How does a helical binder grip a row of β-strands where oily side chains lie among charged and polar ones? That is the problem posed by this site on a DUF167 domain-containing protein from the Parcubacteria group. Covering the hydrophobic surface is favorable, but any polar group that loses its water along the way needs a new partner.

The target sequence, which may be one domain of the protein: MYIKVLVTPSAKREKVEEKEETLVISVREPASGNRANNRVREIVALRTAHPFGKVRILTGHRSRVKMISISS

The starting design, an 89-residue minibinder: MTLEELVDRTSVEGMAGVAQAIVERGKEDPTPENLERLFDLFIRMIKRYIELEKAERGEGIPVRELEDEFVAKYHPYAEEFAEVVEANQ

Predicted structure:
């Protein structure tokens, strides 16, 4: 399963919205050191009821626009 | 032939050319609607790569391994496309 996410790092508060086929996610963590990326993975894992290890960022590691794979 | 048709009909050998065409089309028309469409085409390319490789190499190959291969091969195009999207947000 693949999903599109649009991420805002270093936000004042955490927020998740669905807009059509894209998750729009704000996280408090900064983009550096994979901190925002790992928080995004946690949010997606919880939202989709999958383990953290099953949620992977395939593309866009350094971009706000990411493709995420959720393996079953 | 549309990009959608190219993605759906390409061989693995042709995917680099299709990925490049997706990036070029995004630079030509960076509207939010078009960039969303083109991002969906990258997703369809991953699915097609998996389909083709399973047909050639056997259904038992882990999907995660095929995803990693796709990313390793086409990462520069995906990064360039992400840059186009970032520039037009």
């Amino acid at each position: 399963m693949y999903i599109k996410v649009l991420v805002t790092p270093s936000a004042k508060r955490e927020k998740v919205e669905e807009k059509e086929e894209t998750l729009v996610i704000s996280v408090r963590e900064p983009a550096s050191g994979n901190r925002a990326n790992n928080r995004v993975r946690e949010i997606v894992a919880l939202r989709t009821a999958h383990p953290f290890g099953k949620v992977r960022i395939l593309t866009g590691h350094r971009s706000r626009v990411k493709m995420i794979s959720i393996s079953s | 032939m549309t990009l959608e048709e190219l993605v759906d009909r390409t061989s693995v050998e042709g995917m680099a050319g299709v990925a490049q065409a997706i990036v070029e089309r995004g630079k030509e028309d960076p509207t939010p609607e078009n960039l969303e469409r083109l991002f969906d085409l990258f997703i369809r390319m991953i699915k097609r790569y998996i389909e083709l490789e399973k047909a050639e190499r056997g259904e038992g190959i882990p999907v995660r391994e095929l995803e990693d291969e796709f990313v390793a091969k086409y990462h520069p195009y995906a990064e360039e496309f992400a840059e186009v999207v970032e520039a037009n947000q």

All structures and binding effects described here are inferred by computation, and none has been measured. The binder meets the target with helices 3 and 4. Each step makes one edit to the incumbent, the best design so far, and is judged against it.

## Step 1: I46L

What happens when binder I46, which lies in helix 3 against target Y2 and M67, becomes leucine? The modelled interface improves greatly, and I46L is carried forward. L46 keeps Y2 but gives up M67, while binder A82 in helix 4 now reaches target V65. Leucine is the same size as isoleucine but branches farther from the backbone and suits a helix better, so it may let the helices settle more comfortably on the strands.

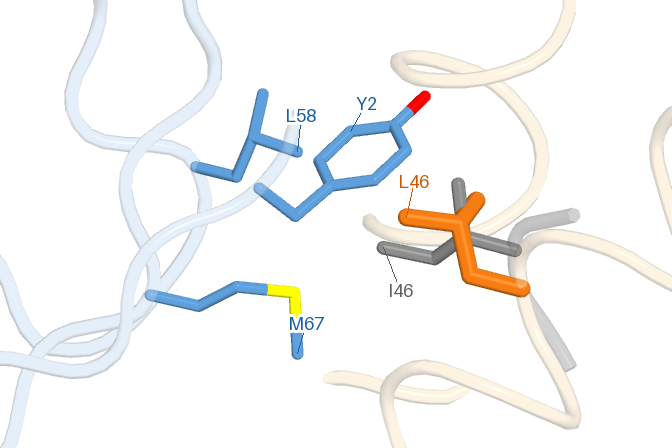
I46L beside target Y2, L58 and M67, with the old side chain in gray, the new one in orange and target residues in blue. The close-ups each come from a single predicted structure, whose polar contacts are dashed; the text counts only contacts that most of the models share.

## Step 2: V71Y

Binder V71 in helix 4 rests on target L58 and T59. How does a tyrosine fare there? By the model, the variant is far less likely to bind, so valine stays. No reliable placement on the target emerges, which leaves no new contacts to inspect. The ring probably needs more room than this spot offers.

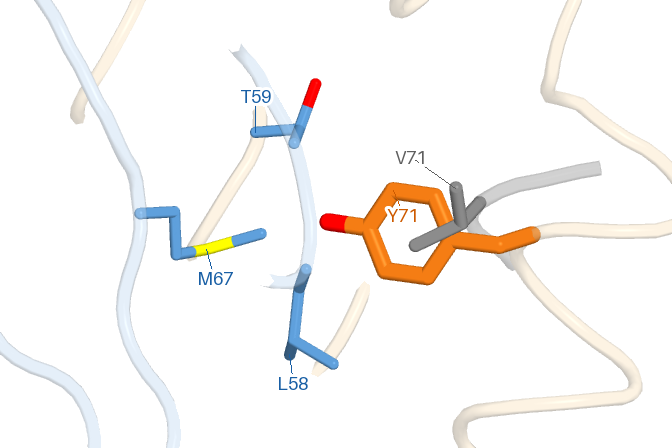
V71Y with target L58, T59 and M67.

## Step 3: F42Y

Binder F42 in helix 3 only grazes target M67. What does adding a hydroxyl to its ring do? The modelled interface deteriorates sharply, and the edit is dropped. Y42 does lie against M67, but binder A82 parts from target V65. The hydroxyl may be stranded in oily surroundings or may shift the helices, at a cost that outweighs the closer contact.

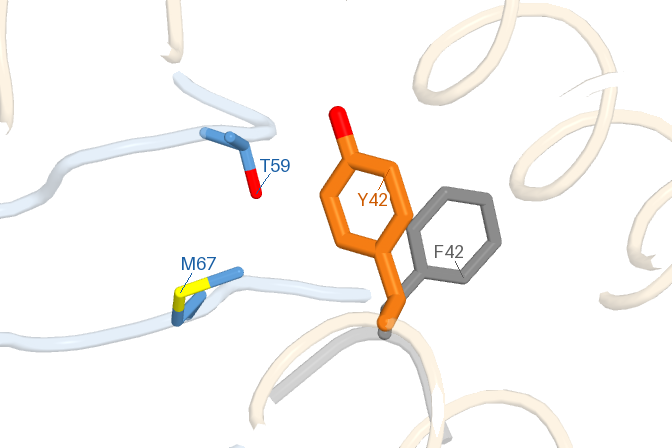
F42Y near target T59 and M67.

## Step 4: I43L

What if leucine replaces binder I43, which touches target Y2, K4 and M67 from helix 3? The model makes this design much less likely to bind, and the incumbent stands. L43 retains Y2 and M67 but loses K4. Elsewhere, binder A82 leaves target V65 and binder E86 gains a salt bridge to target R64. Since size and oiliness hardly change, shape is the likely cause: the same swap has opposite effects one helical turn apart.

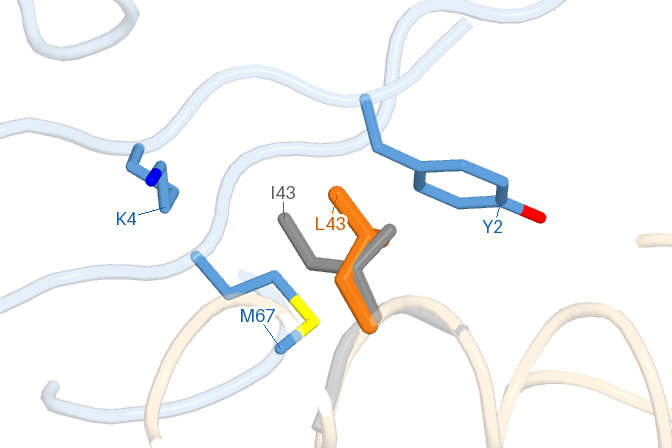
I43L among target Y2, K4 and M67.

## Step 5: L46K

Binder L46 leans on the ring of target Y2. What follows when it becomes lysine? The modelled interface deteriorates severely, so leucine is retained. The model cannot place this variant with confidence. Lysine has a long hydrocarbon stem, but its charged tip is presumably costly to tuck into a hydrophobic contact.

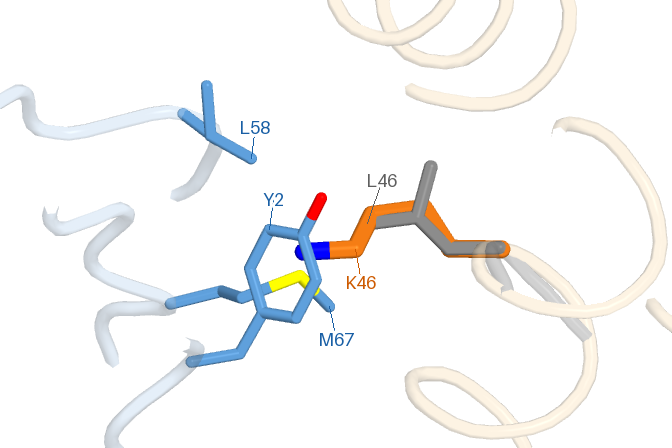
L46K laid onto the earlier design's pose, with target Y2, L58 and M67.

## Step 6: R64P

Binder R64 in helix 4 lies against target R56, bringing positive charges together. How does proline compare? The design is less likely to bind, by the model, and is set aside. P64 scarcely reaches R56, and binder A82 loses target V65. The like-charge pairing is gone, but proline lacks the backbone NH used in helical hydrogen bonds and may distort helix 4.

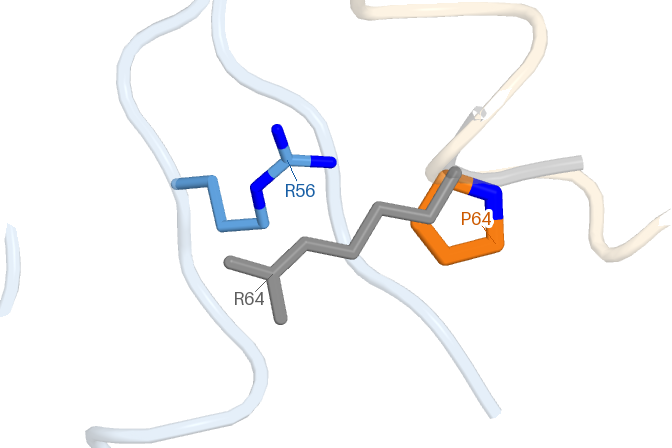
Binder edit R64P opposite target R56.

## Step 7: E36D

In helix 3, binder E36 forms a salt bridge with target K4 and a hydrogen bond with target T22. What comes of shortening it to aspartate? The modelled interface is about as good as before, so the incumbent remains. D36 keeps the salt bridge and adds a backbone hydrogen bond to K4, but lets go of T22. Binder F39 gains target K66, and binder E86 and Q89 make new contacts with target R64, while binder I43 and A82 lose target K4 and V65 respectively. These shifts may simply cancel.

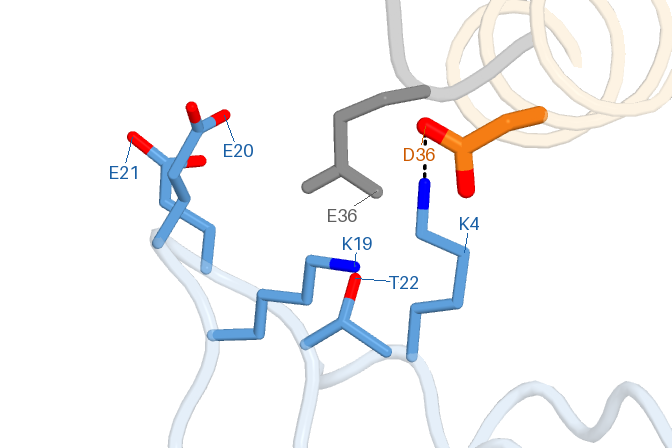
E36D with target K4, K19, E20, E21 and T22.

## Step 8: E86Q

Binder E86, late in helix 4, meets a target loop, hydrogen-bonding to S63 and the backbone of R64 while resting against that arginine. What does neutral glutamine do here? By the model, binding is about equally likely, and the edit is not kept. Q86 makes the same hydrogen bonds and lies against both loop residues. This suggests that, at this side-chain length, the negative charge adds little.

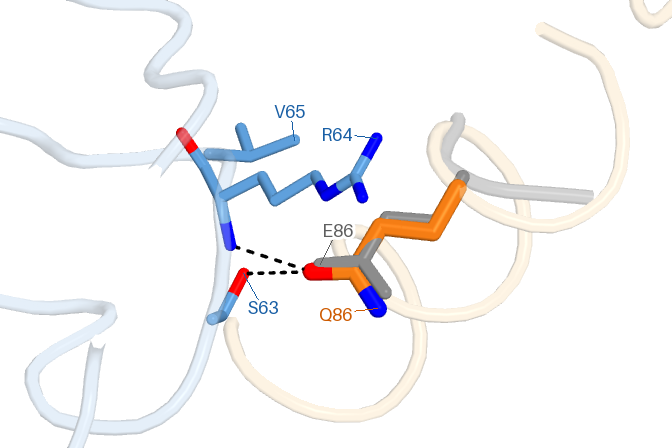
E86Q alongside target S63, R64 and V65.

## Step 9: D40G

Binder D40 in helix 3 touches target K4 and forms a salt bridge with it, but also sits near the negative target E21. What is the effect of glycine? The modelled interface deteriorates, and aspartate stays. G40 hardly meets K4, although binder F39 picks up target K66. The salt bridge is probably worth more than the repulsion costs, and flexible glycine may also loosen the helix.

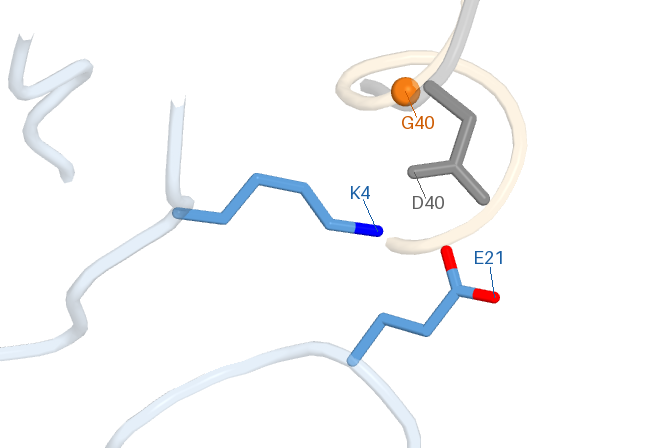
D40G facing target K4 and E21.

## Step 10: E67G

From helix 4, binder E67 hydrogen-bonds to target Y2 and S69, lies against target Y2 and L58, and pairs its charge with target R56. What happens with glycine in its place? The design is far less likely to bind, by the model, and E67 is retained. No dependable pose is found for the variant. Glutamate seems to be an anchor, its stem suiting the oily residues and its carboxylate the polar ones, and glycine can supply neither.

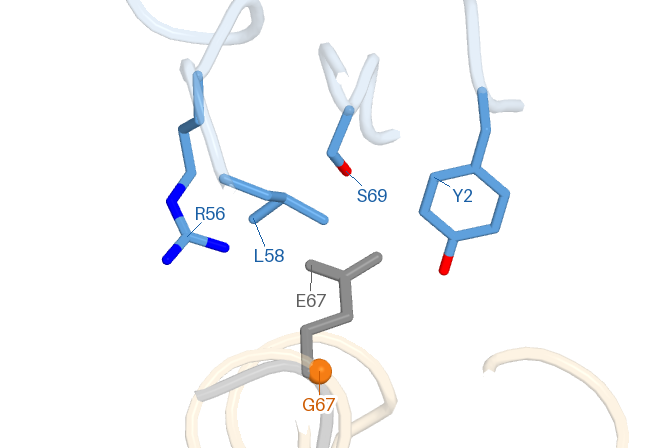
E67G laid onto the earlier design's pose, with target Y2, R56, L58 and S69.

## Step 11: D68Y

Next along helix 4, binder D68 also forms a salt bridge with target R56. How does tyrosine do there? The modelled interface deteriorates, leaving the incumbent in place. An aromatic ring can stack on arginine, but Y68 finds no lasting contact with the target. The likely cost is an ion pair surrendered with nothing in return.

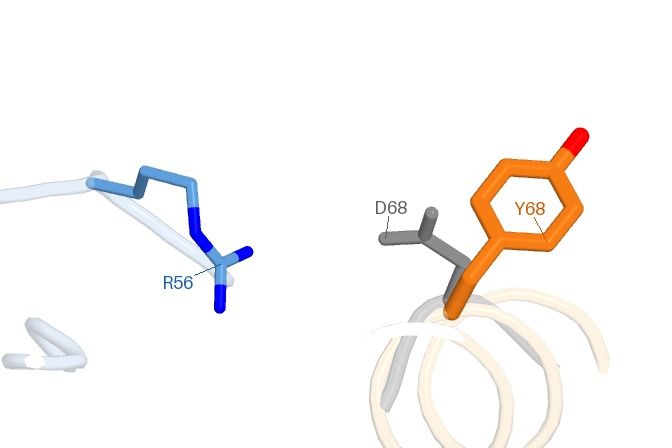
D68Y next to target R56.

## Step 12: E36S

The incumbent still has E36, paired with target K4 and hydrogen-bonded to target T22. What does a small, neutral serine bring? The modelled interface improves, and E36S joins the incumbent. S36 hydrogen-bonds to K4 through both backbone and side chain, and also to the backbone of target E20. Binder E33 comes near the like charge of E20, and binder E86 stops resting on target R64. A short hydroxyl side chain may allow a closer fit that repays the lost salt bridge.

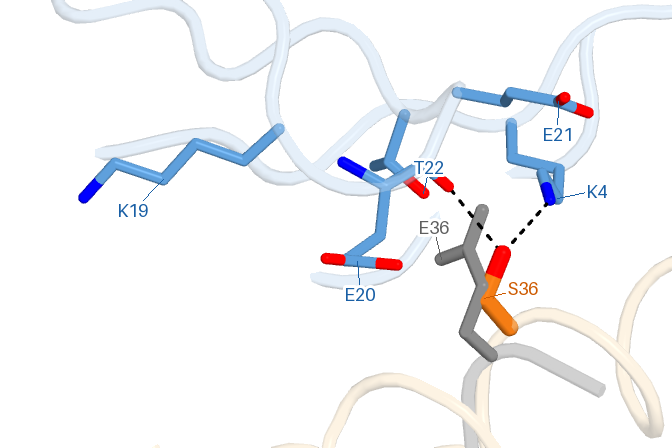
E36S amid target K4, K19, E20, E21 and T22.

## Step 13: S36N

With binder S36 bonded to target K4 and the backbone of target E20, what changes on moving to asparagine? The model finds the variant less likely to bind, so serine stays. N36 keeps the bonds to K4 and trades E20 for target T22, while binder V71 and A82 lose target T59 and V65 respectively. Asparagine offers neither the small size of serine nor the charge of the acids, which may explain the result.

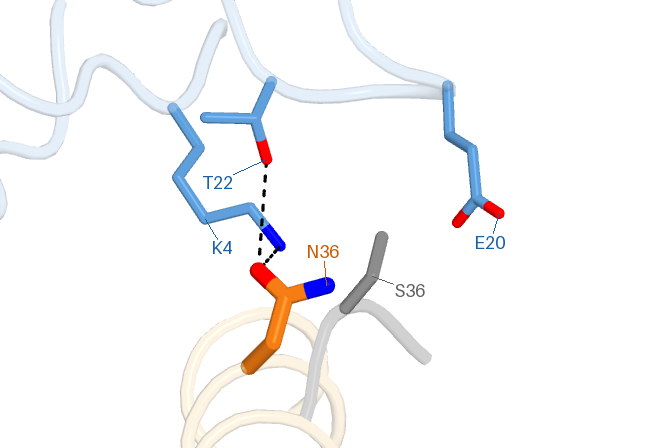
S36N with target K4, E20 and T22.

## Step 14: E86D

Binder E86 now hydrogen-bonds to target S63 and the backbone of target R64, and touches target V65. What if the acid is one carbon shorter? The design is more likely to bind, by the model, and E86D is carried forward. D86 keeps the backbone bond and lies against R64, leaving S63 and V65. Binder S36 loses its bond to target E20 and binder V71 loses target T59, but binder E33 also leaves the like charge of E20. A shorter reach may suit the loop, though the contacts do not clearly explain the gain.

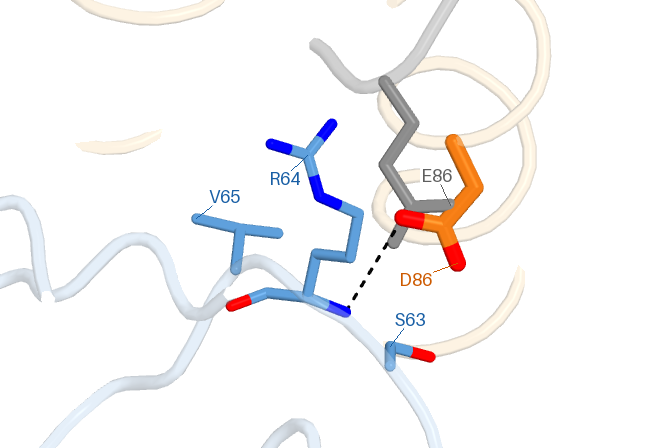
E86D beside target S63, R64 and V65.

## Step 15: I43Y

In this incumbent, binder I43 rests on target M67. How does the site respond to tyrosine? The modelled interface deteriorates greatly, and the edit is discarded. Y43 meets target Y2 instead of M67, and binder K47 loses its own contact with Y2. The bulky ring appears to displace a neighbor while leaving the methionine less covered.

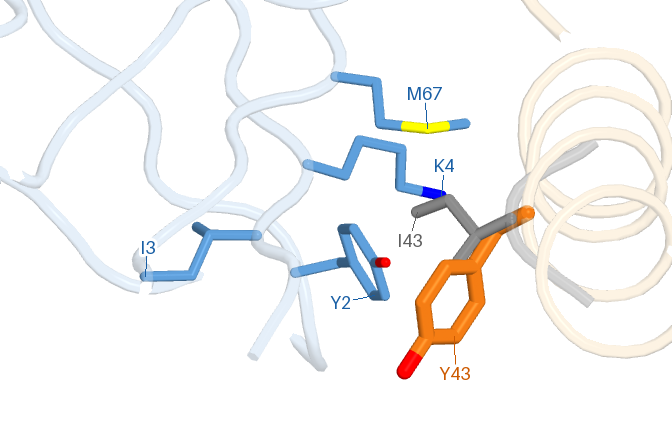
I43Y with target Y2, I3, K4 and M67.

## Step 16: I43K

What about exchanging the same I43, still on target M67, for a flexible lysine? Binding becomes far less likely, by the model, so isoleucine stays. K43 touches target Y2 and M67, while binder D86 trades its packing against target R64 for a hydrogen bond to target S63. A positive charge on an oily patch near target K4 is probably unfavorable. Together with leucine and tyrosine, this points to a need for isoleucine's particular shape.

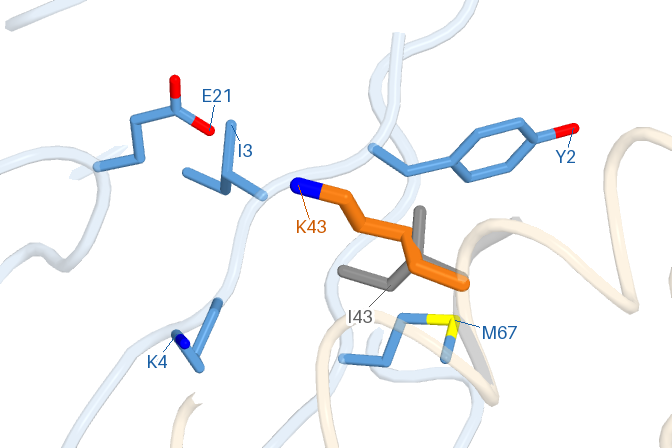
I43K near target Y2, I3, K4, E21 and M67.

## Step 17: R64Y

Binder R64 still lies against the like-charged target R56. What does tyrosine do in its place? The modelled interface holds roughly level, and arginine is kept. Y64 only brushes R56, so the loss of packing may balance the relief from repulsion. Proline gives up the same contact, which suggests that its penalty comes from the backbone.

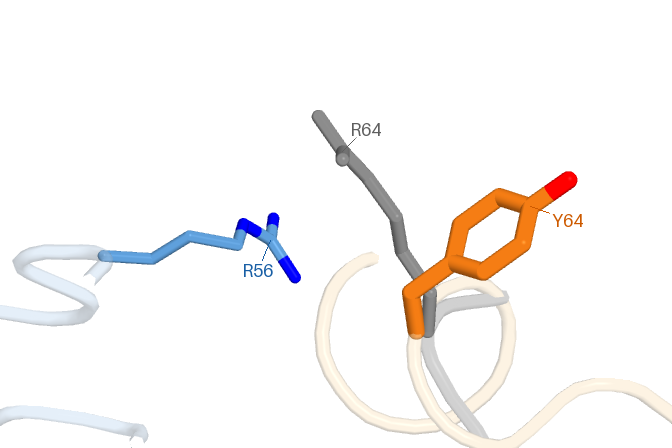
Binder edit R64Y opposite target R56.

## Step 18: K47L

Binder K47 in helix 3 lies along target Y2. What results from making it leucine? By the model, the design is about as likely to bind, and the incumbent is unchanged. L47 touches Y2 as well, so the contact probably relies on hydrocarbon surface that either side chain can provide.

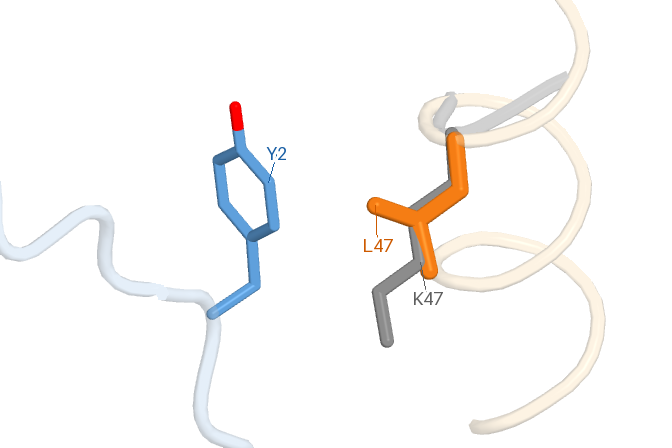
K47L against target Y2.

## What this target wants

The best design carries I46L, E36S and E86D. Its interface is predicted with confidence, and by the model it is far more likely to bind than the start.

Its sequence: MTLEELVDRTSVEGMAGVAQAIVERGKEDPTPENLSRLFDLFIRMLKRYIELEKAERGEGIPVRELEDEFVAKYHPYAEEFAEVVDANQ

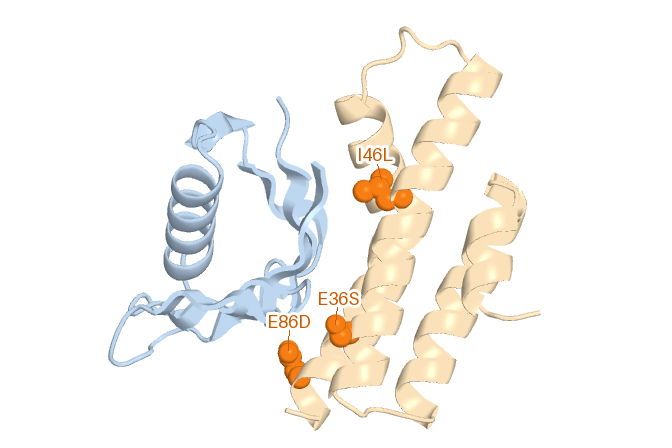
The final complex, with the target in pale blue, the binder in pale orange and side chains that differ from the start as orange spheres.

The predictions favor a closely shaped hydrophobic face on binder helix 3, with isoleucine at 43 over target M67, leucine at 46 against target Y2, and phenylalanine in preference to tyrosine at 42. Binder F39 spans target K4, V65, K66 and M67, though no step tests it. On helix 4, compact V71 covers target L58.

Around that center, the predictions favor acids facing the target's positive charges: binder D40 for target K4, and binder E67 and D68 for target R56, with E67 also bonding to target Y2 and S69. Short polar side chains do best at the ends, serine at binder 36 beside target K4 and aspartate at binder 86 on the backbone of target R64.

Binder positions 47 and 64 allow some freedom, accepting leucine and tyrosine respectively. The changes to avoid, by the model, are large rings at binder 43 or 71, lysine at 43 or 46, altered branching at 43, proline at 64, asparagine at 36, and loss of the acids at 40, 67 and 68.